Side-chain edits in a minibinder against an HU family DNA-binding protein

A protein that grips DNA poses a mixed chemical problem, since a partner must accommodate many basic side chains as well as the nonpolar groups among them. The target here was an HU family DNA-binding protein from Candidatus Midichloriaceae, and the binder was an 88-residue design with two helices. All structures and binding outcomes were computed from modelled interfaces, not measured.

Target sequence: MNKSDFVDGLSKELGKSKAETARLLDSVLKHVVNTVTQNDELQFIGFGTFKKKDIAERKVRTPKGTVAKVRAQKRISFTVGKEFKRIVNGE

Starting binder: SRRRRRRRREEEEEEEEEEATIATIQALLEQNQQQIIIKAAALIVVAFLMKGRGGGGRESLKKLAKKLLDEFEEAQEQLEKLEELLEP

The two are predicted to dock like this:
Amino acid sequence: MNKSDFVDGLSKELGKSKAETARLLDSVLKHVVNTVTQNDELQFIGFGTFKKKDIAERKVRTPKGTVAKVRAQKRISFTVGKEFKRIVNGE
Amino acid sequence: SRRRRRRRREEEEEEEEEEATIATIQALLEQNQQQIIIKAAALIVVAFLMKGRGGGGRESLKKLAKKLLDEFEEAQEQLEKLEELLEP
């Protein structure tokens, strides 16, 4: 399921246009990324936690034994809370 | 010097192939991370809608959340496998 498919389904649940629903989702995405980038963590108690991990540039050994460079990157992860998983899977 | 130049070219081509492989893995990591973030944001939206719509939530929202959670976990597993390719 991609973003467009999710927006189509969500707009029906909300009784709102696809455009309005897409703006809602985009606003949530932007706010989450900005918050986690600035604060390293964003916790939703009872649902889950976003965390930012900074991965420094490094060199790795390939299977052939050569050394290659991996660029620095920021990685945002999300851990789903146990309570939310229980509700979704049939409380 | 012809043999030397051929060997250097072969070494340079091998290095370029390995760099291209690493770059491909990094691109796949970035694509998978984008999917993880989108799915997680979608889960947040659904979770808040479920809480705001009558305490027990709606069955259609619950089904959507379950599908998103399953897809999120699959993307997470794929991301972890790709990360292992870039570790020692």
């Amino acid at each position: 399921m991609n973003k467009s498919d999710f927006v189509d389904g969500l707009s029906k649940e909300l009784g709102k246009s696809k455009a309005e629903t897409a703006r809602l989702l985009d606003s949530v995405l932007k706010h989450v990324v900005n918050t986690v980038t600035q604060n390293d963590e964003l916790q939703f108690i009872g649902f889950g936690t976003f965390k930012k991990k900074d991965i420094a540039e490094r060199k790795v050994r390939t299977p052939k034994g050569t050394v290659a460079k991996v660029r620095a990157q920021k990685r945002i992860s999300f851990t789903v809370g146990k309570e939310f998983k229980r509700i979704v899977n049939g409380e | 010097s012809r043999r030397r130049r051929r060997r250097r070219r072969e070494e340079e081509e091998e290095e370029e192939e390995e760099e291209a492989t690493i770059a491909t893995i990094q691109a796949l990591l970035e694509q998978n991370q984008q999917q993880i973030i989108i799915k997680a944001a979608a889960l947040i939206v659904v979770a808040f809608l479920m809480k705001g719509r009558g305490g027990g939530g709606r069955e259609s929202l619950k089904k959507l959340a379950k599908k998103l959670l399953d897809e999120f976990e699959e993307a997470q597993e794929q991301l972890e496998k790709l990360e292992e390719l870039l570790e020692p």

Each mutant was built on, and compared with, the reference, meaning the best design up to that point. Residues belong to the binder unless assigned to the target.

The first mutant was A40->G + A42->R, in the first helix. A40 had rested against target F50 and F78, and A42 against target F6. It would seem that the pair raised predicted affinity, and it became the reference. G40 nearly lost both aromatic contacts, while R42 kept target F6 and reached target K3. The longer side chain may have covered more surface, but neither edit was isolated.

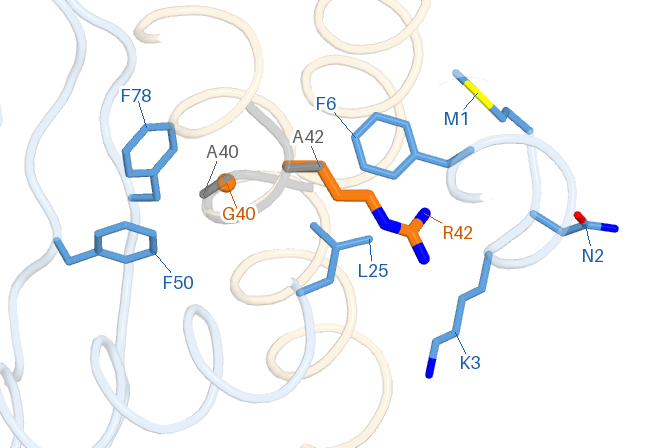
A42->R and A40->G near target K3, F6, F50 and F78, with old side chains gray, new ones orange and target residues blue. These views use one predicted model apiece and draw its polar contacts as dashes; the text counts only contacts that most of the models share.

In V45->W + L64->V, V45 had touched target L25 and V28, and L64, in the second helix, target M1 and F6. Versus the reference, this was predicted to be the weaker binder, and it was dropped. W45 met target L10 and L14 instead, V64 lost target F6, and hydrogen bonds from R53 and S60 to target E13 disappeared. The bulky indole may have displaced its neighbours, or valine may have been too short.

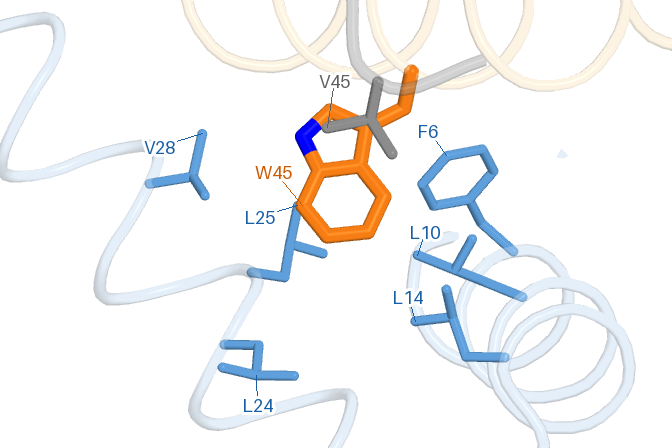
V45->W near target L10, L14, L25 and V28.

R42->A + A47->G altered an arginine touching target K3 and F6 and an alanine lying against target F47 and F84. The pair left an equally good binder in the model, so the reference stayed. A42 retained only target F6, and G47 scarcely reached either ring. Both edits might have been harmless, or their effects might have cancelled.

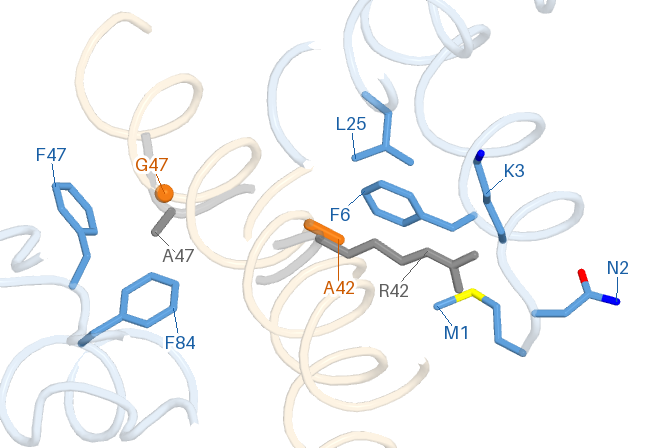
R42->A and A47->G near target K3, F6, F47 and F84.

I44->V shortened a side chain set among target F44, F47 and F78. Predicted affinity remained as it was, and the edit was not kept. V44 lost target F47 but held the other two rings, which apparently sufficed.

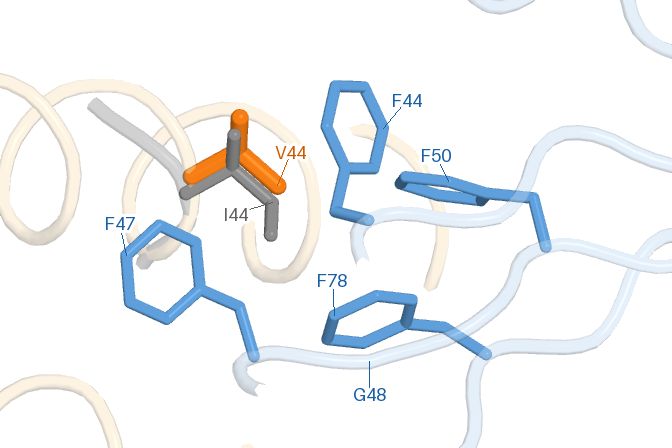
I44->V near target F44, F47 and F78.

Next came L29->Q + Q33->N + L43->S. L29 had no persistent partner, Q33 lay against target R75 and hydrogen-bonded to the target I76 backbone, and L43 touched target F84. The mutant matched the reference in predicted binding and was set aside. Q29 hydrogen-bonded to target Q73 and R75, while N33 and S43 kept their predecessors' partners. The new bonds may have offset the loss of leucine's nonpolar bulk at 43.

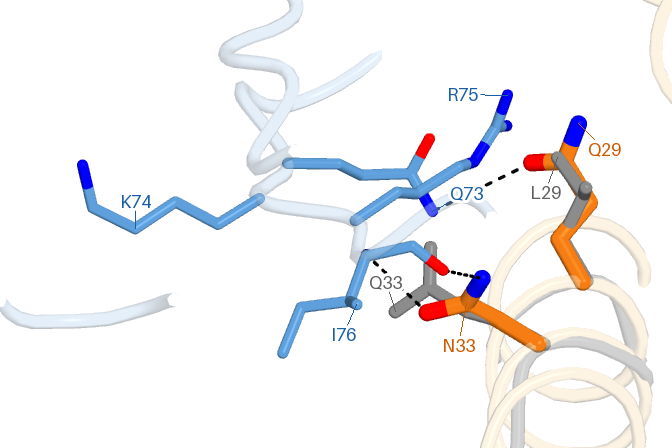
Q33->N and L29->Q near target Q73, R75 and I76.

L29->I + L68->D changed the partnerless L29 and a leucine contacting target M1 and F6. The pair likely favored complex formation, according to the model, and was carried forward. I29 still lacked a steady contact, and D68 kept only target F6. K39 and R42 gained hydrogen bonds to the target M1 backbone, although R42 left target K3. Rearrangement around the target's amino terminus may have helped, as the edited residues' own contacts did not explain the gain.

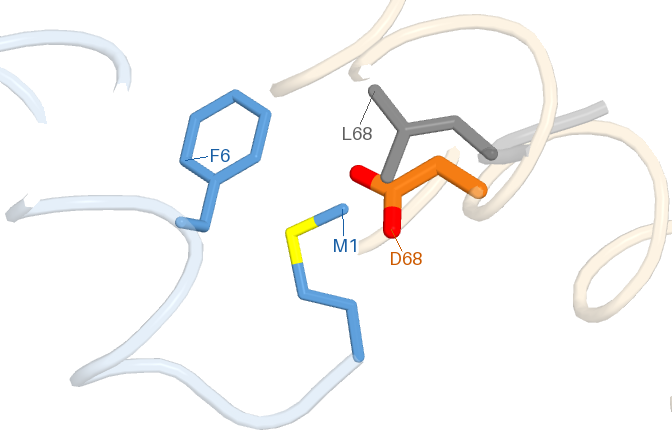
L68->D near target M1 and F6.

In E18->H + I38->V + F72->D, E18 had touched target T62 and K64 and hydrogen-bonded to target T66. I38 had grazed target L29, and F72 had lain against target F78 and V80. It would seem that these edits left predicted affinity far lower, and they were discarded. No reliable bound arrangement emerged. Putting a carboxylate on the nonpolar patch under F72 was a plausible cause, though the other edits could have contributed.

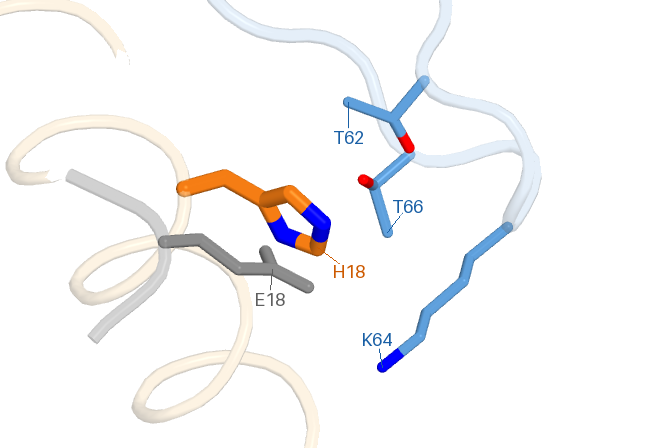
E18->H near target T62, K64 and T66.

A47->G was then made alone, removing the methyl group beside target F47 and F84. Versus the reference, this variant was probably the stronger binder in the model, and it was adopted. G47 made little contact, but F48 now met target F47, and E83 and L86 engaged target R58. The extra room may have let the helix settle differently. The earlier tie could then reflect a cost of R42->A, although the background also differed.

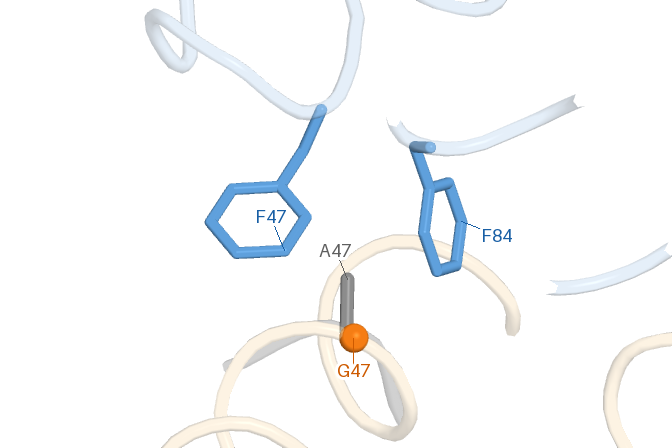
A47->G near target F47 and F84.

L43->D + R58->K replaced the leucine on target F84 and an arginine that only brushed target I87. The pair left a far weaker binder by prediction and was rejected. The complex could not be modelled with confidence. Aspartate beside an aromatic ring seemed the likelier culprit, since burying a charge is costly and R58->K was conservative, but the two were not separated.

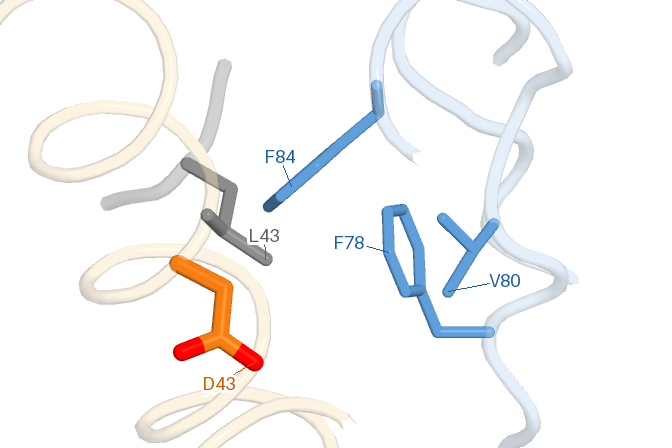
L43->D near target F78, V80 and F84.

G57->S + L79->M + E83->D all lay in the second helix. G57 had been marginally in touch with target E13, and L79 with target R75, while E83 formed salt bridges with target R58 and R75. Predicted affinity improved, and this mutant became the reference. S57 hydrogen-bonded to target E13, M79 remained peripheral, and D83 kept only the bridge to target R75. Farther away, E14 met target T66 and E17 bonded to target T62. The added hydroxyl offered one explanation, though no edit could be credited individually.

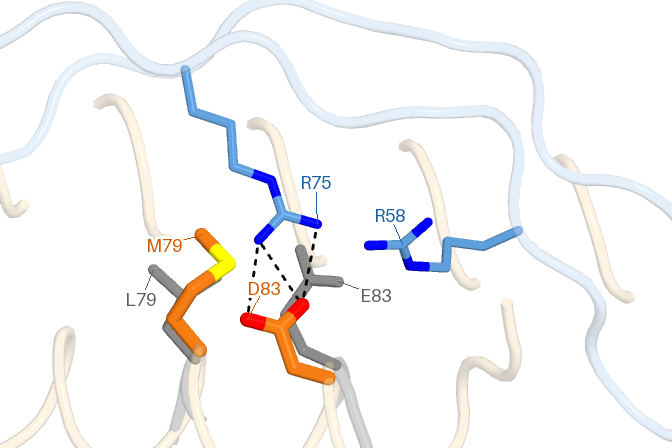
E83->D and L79->M near target R58 and R75.

L69->K put a charge in place of a leucine nestled against target V80 and V88. The mutant underperformed the reference in predicted binding and was dropped. K69 lost both valines and only skimmed target F84. The hydrogen bond from K66 to target N89 and the salt bridge from E73 to target K85 also vanished, suggesting that leucine had anchored this stretch of helix.

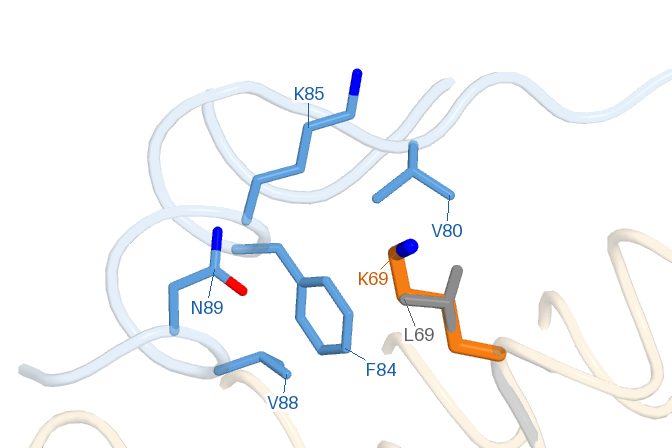
L69->K near target V80, F84, K85 and V88.

Q33->N + S60->Q changed the amide contacting target R75 and I76 and a serine hydrogen-bonded to target E13. The pair likely left modelled complex formation unaffected and was not retained. N33 again preserved the backbone bond to target I76, so either amide length seemed adequate. Q60 touched target E13 without bonding to it.

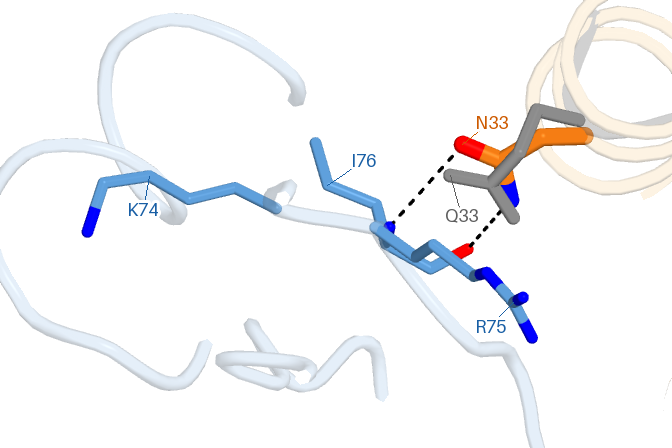
Q33->N near target K74, R75 and I76.

In I22->V + V45->I, I22 had lain against target A68 and K69, and V45 against target V28. It would seem that predicted affinity stayed where it was, and the reference stood. V22 drew away from its partners, while I45 kept target V28 and added target L10. Position 45 apparently had room for a modest, branched enlargement.

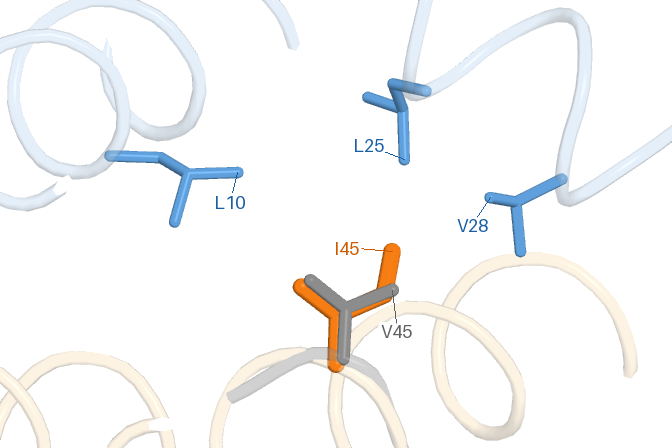
V45->I near target L10, L25 and V28.

I37->L + L69->K combined an edit to the isoleucine on target I76 with the replacement of the leucine on target V80 and V88. Versus the reference, this was predicted to be a much weaker binder, and it was discarded. K69 again made only glancing contacts. L37 added target L29, V33 and F50, yet E14 and E17 lost their hold on target T66 and T62. Because the drop exceeded that of L69->K alone, leucine's shape probably added a penalty in this background, despite its extra contacts.

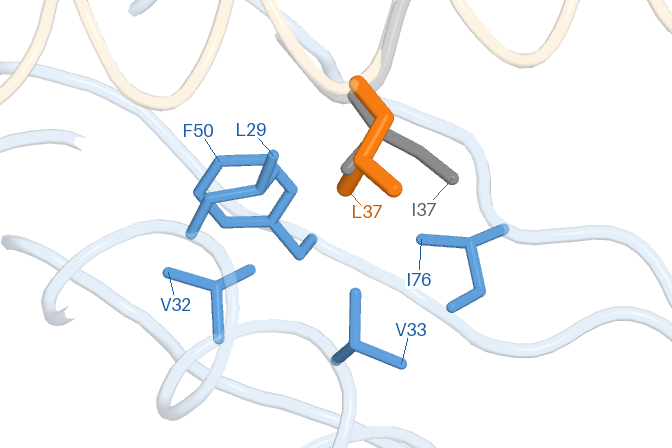
I37->L near target L29, V33, F50 and I76.

I29->Q altered a residue that by now touched target Q73. The edit left an equally good binder in the model and was not adopted. Q29 hydrogen-bonded to target Q73, while the E14 and E17 contacts were lost. The new bond may have done little more than replace bonds to water.

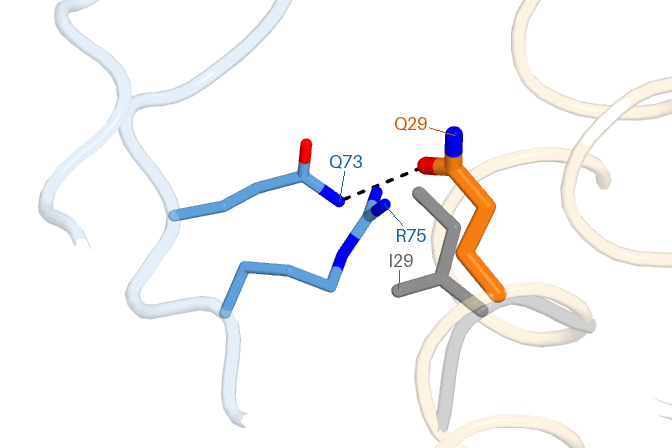
I29->Q near target Q73 and R75.

L43->S, now alone, replaced the leucine against target F84. Predicted affinity weakened, and the edit was rejected. S43 still touched the ring, but presumably buried less of it. This agreed with the aspartate result and suggested that companion edits or a different background had masked serine's cost earlier.

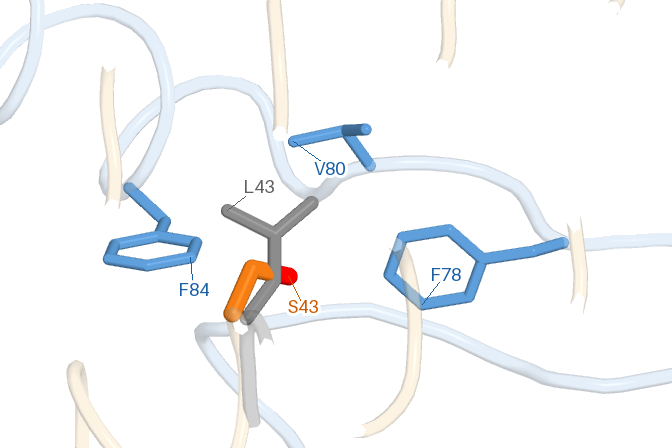
L43->S near target F78, V80 and F84.

I22->V, also alone, trimmed the side chain on target A68 and K69. The mutant matched the reference in predicted binding and was not kept. V22 again made little contact with either residue, implying that this packing contributed little.

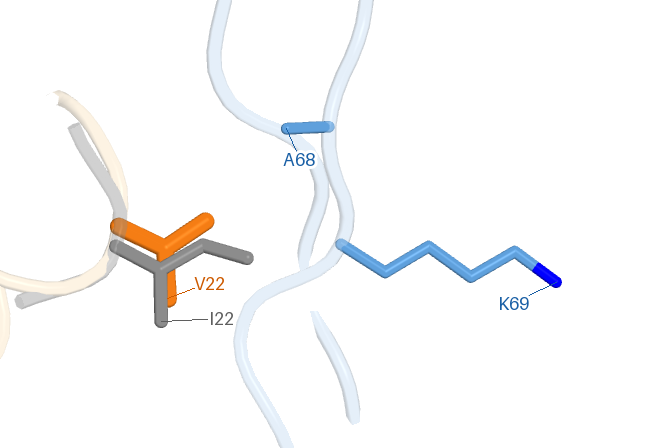
I22->V near target A68 and K69.

The best design overall carried L29->I + A40->G + A42->R + A47->G + G57->S + L68->D + L79->M + E83->D. It was predicted to bind far better than the starting design, with a confidently modelled interface.

Final binder: SRRRRRRRREEEEEEEEEEATIATIQALIEQNQQQIIIKGARLIVVGFLMKGRGGGSRESLKKLAKKDLDEFEEAQEQMEKLDELLEP

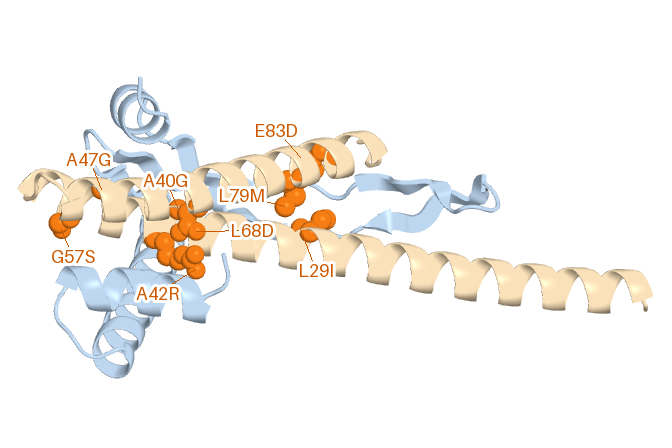
The whole final complex, with the target pale blue, the binder pale orange and side chains that differ from the start shown as orange spheres.

The predictions favored a nonpolar core, with leucine at 43 against target F84 and at 69 against target V80 and V88. Less directly, they supported F72 on target F78 and V80, and isoleucine at 37 on target I76. Valine or isoleucine served at 44 and 45, and glycine was preferred to alanine at 47, beside target F47 and F84.

Around that core, the favored design placed R42 by the target's amino terminus, S57 by target E13, an amide at 33 by the target I76 backbone and an acid at 83 by target R75, although none was tested alone. Positions 22 and 29 were tolerant. The predictions argued against serine at 43 and lysine at 69 and, on evidence from combined edits only, against aspartate at 43 or 72, tryptophan at 45 and leucine at 37.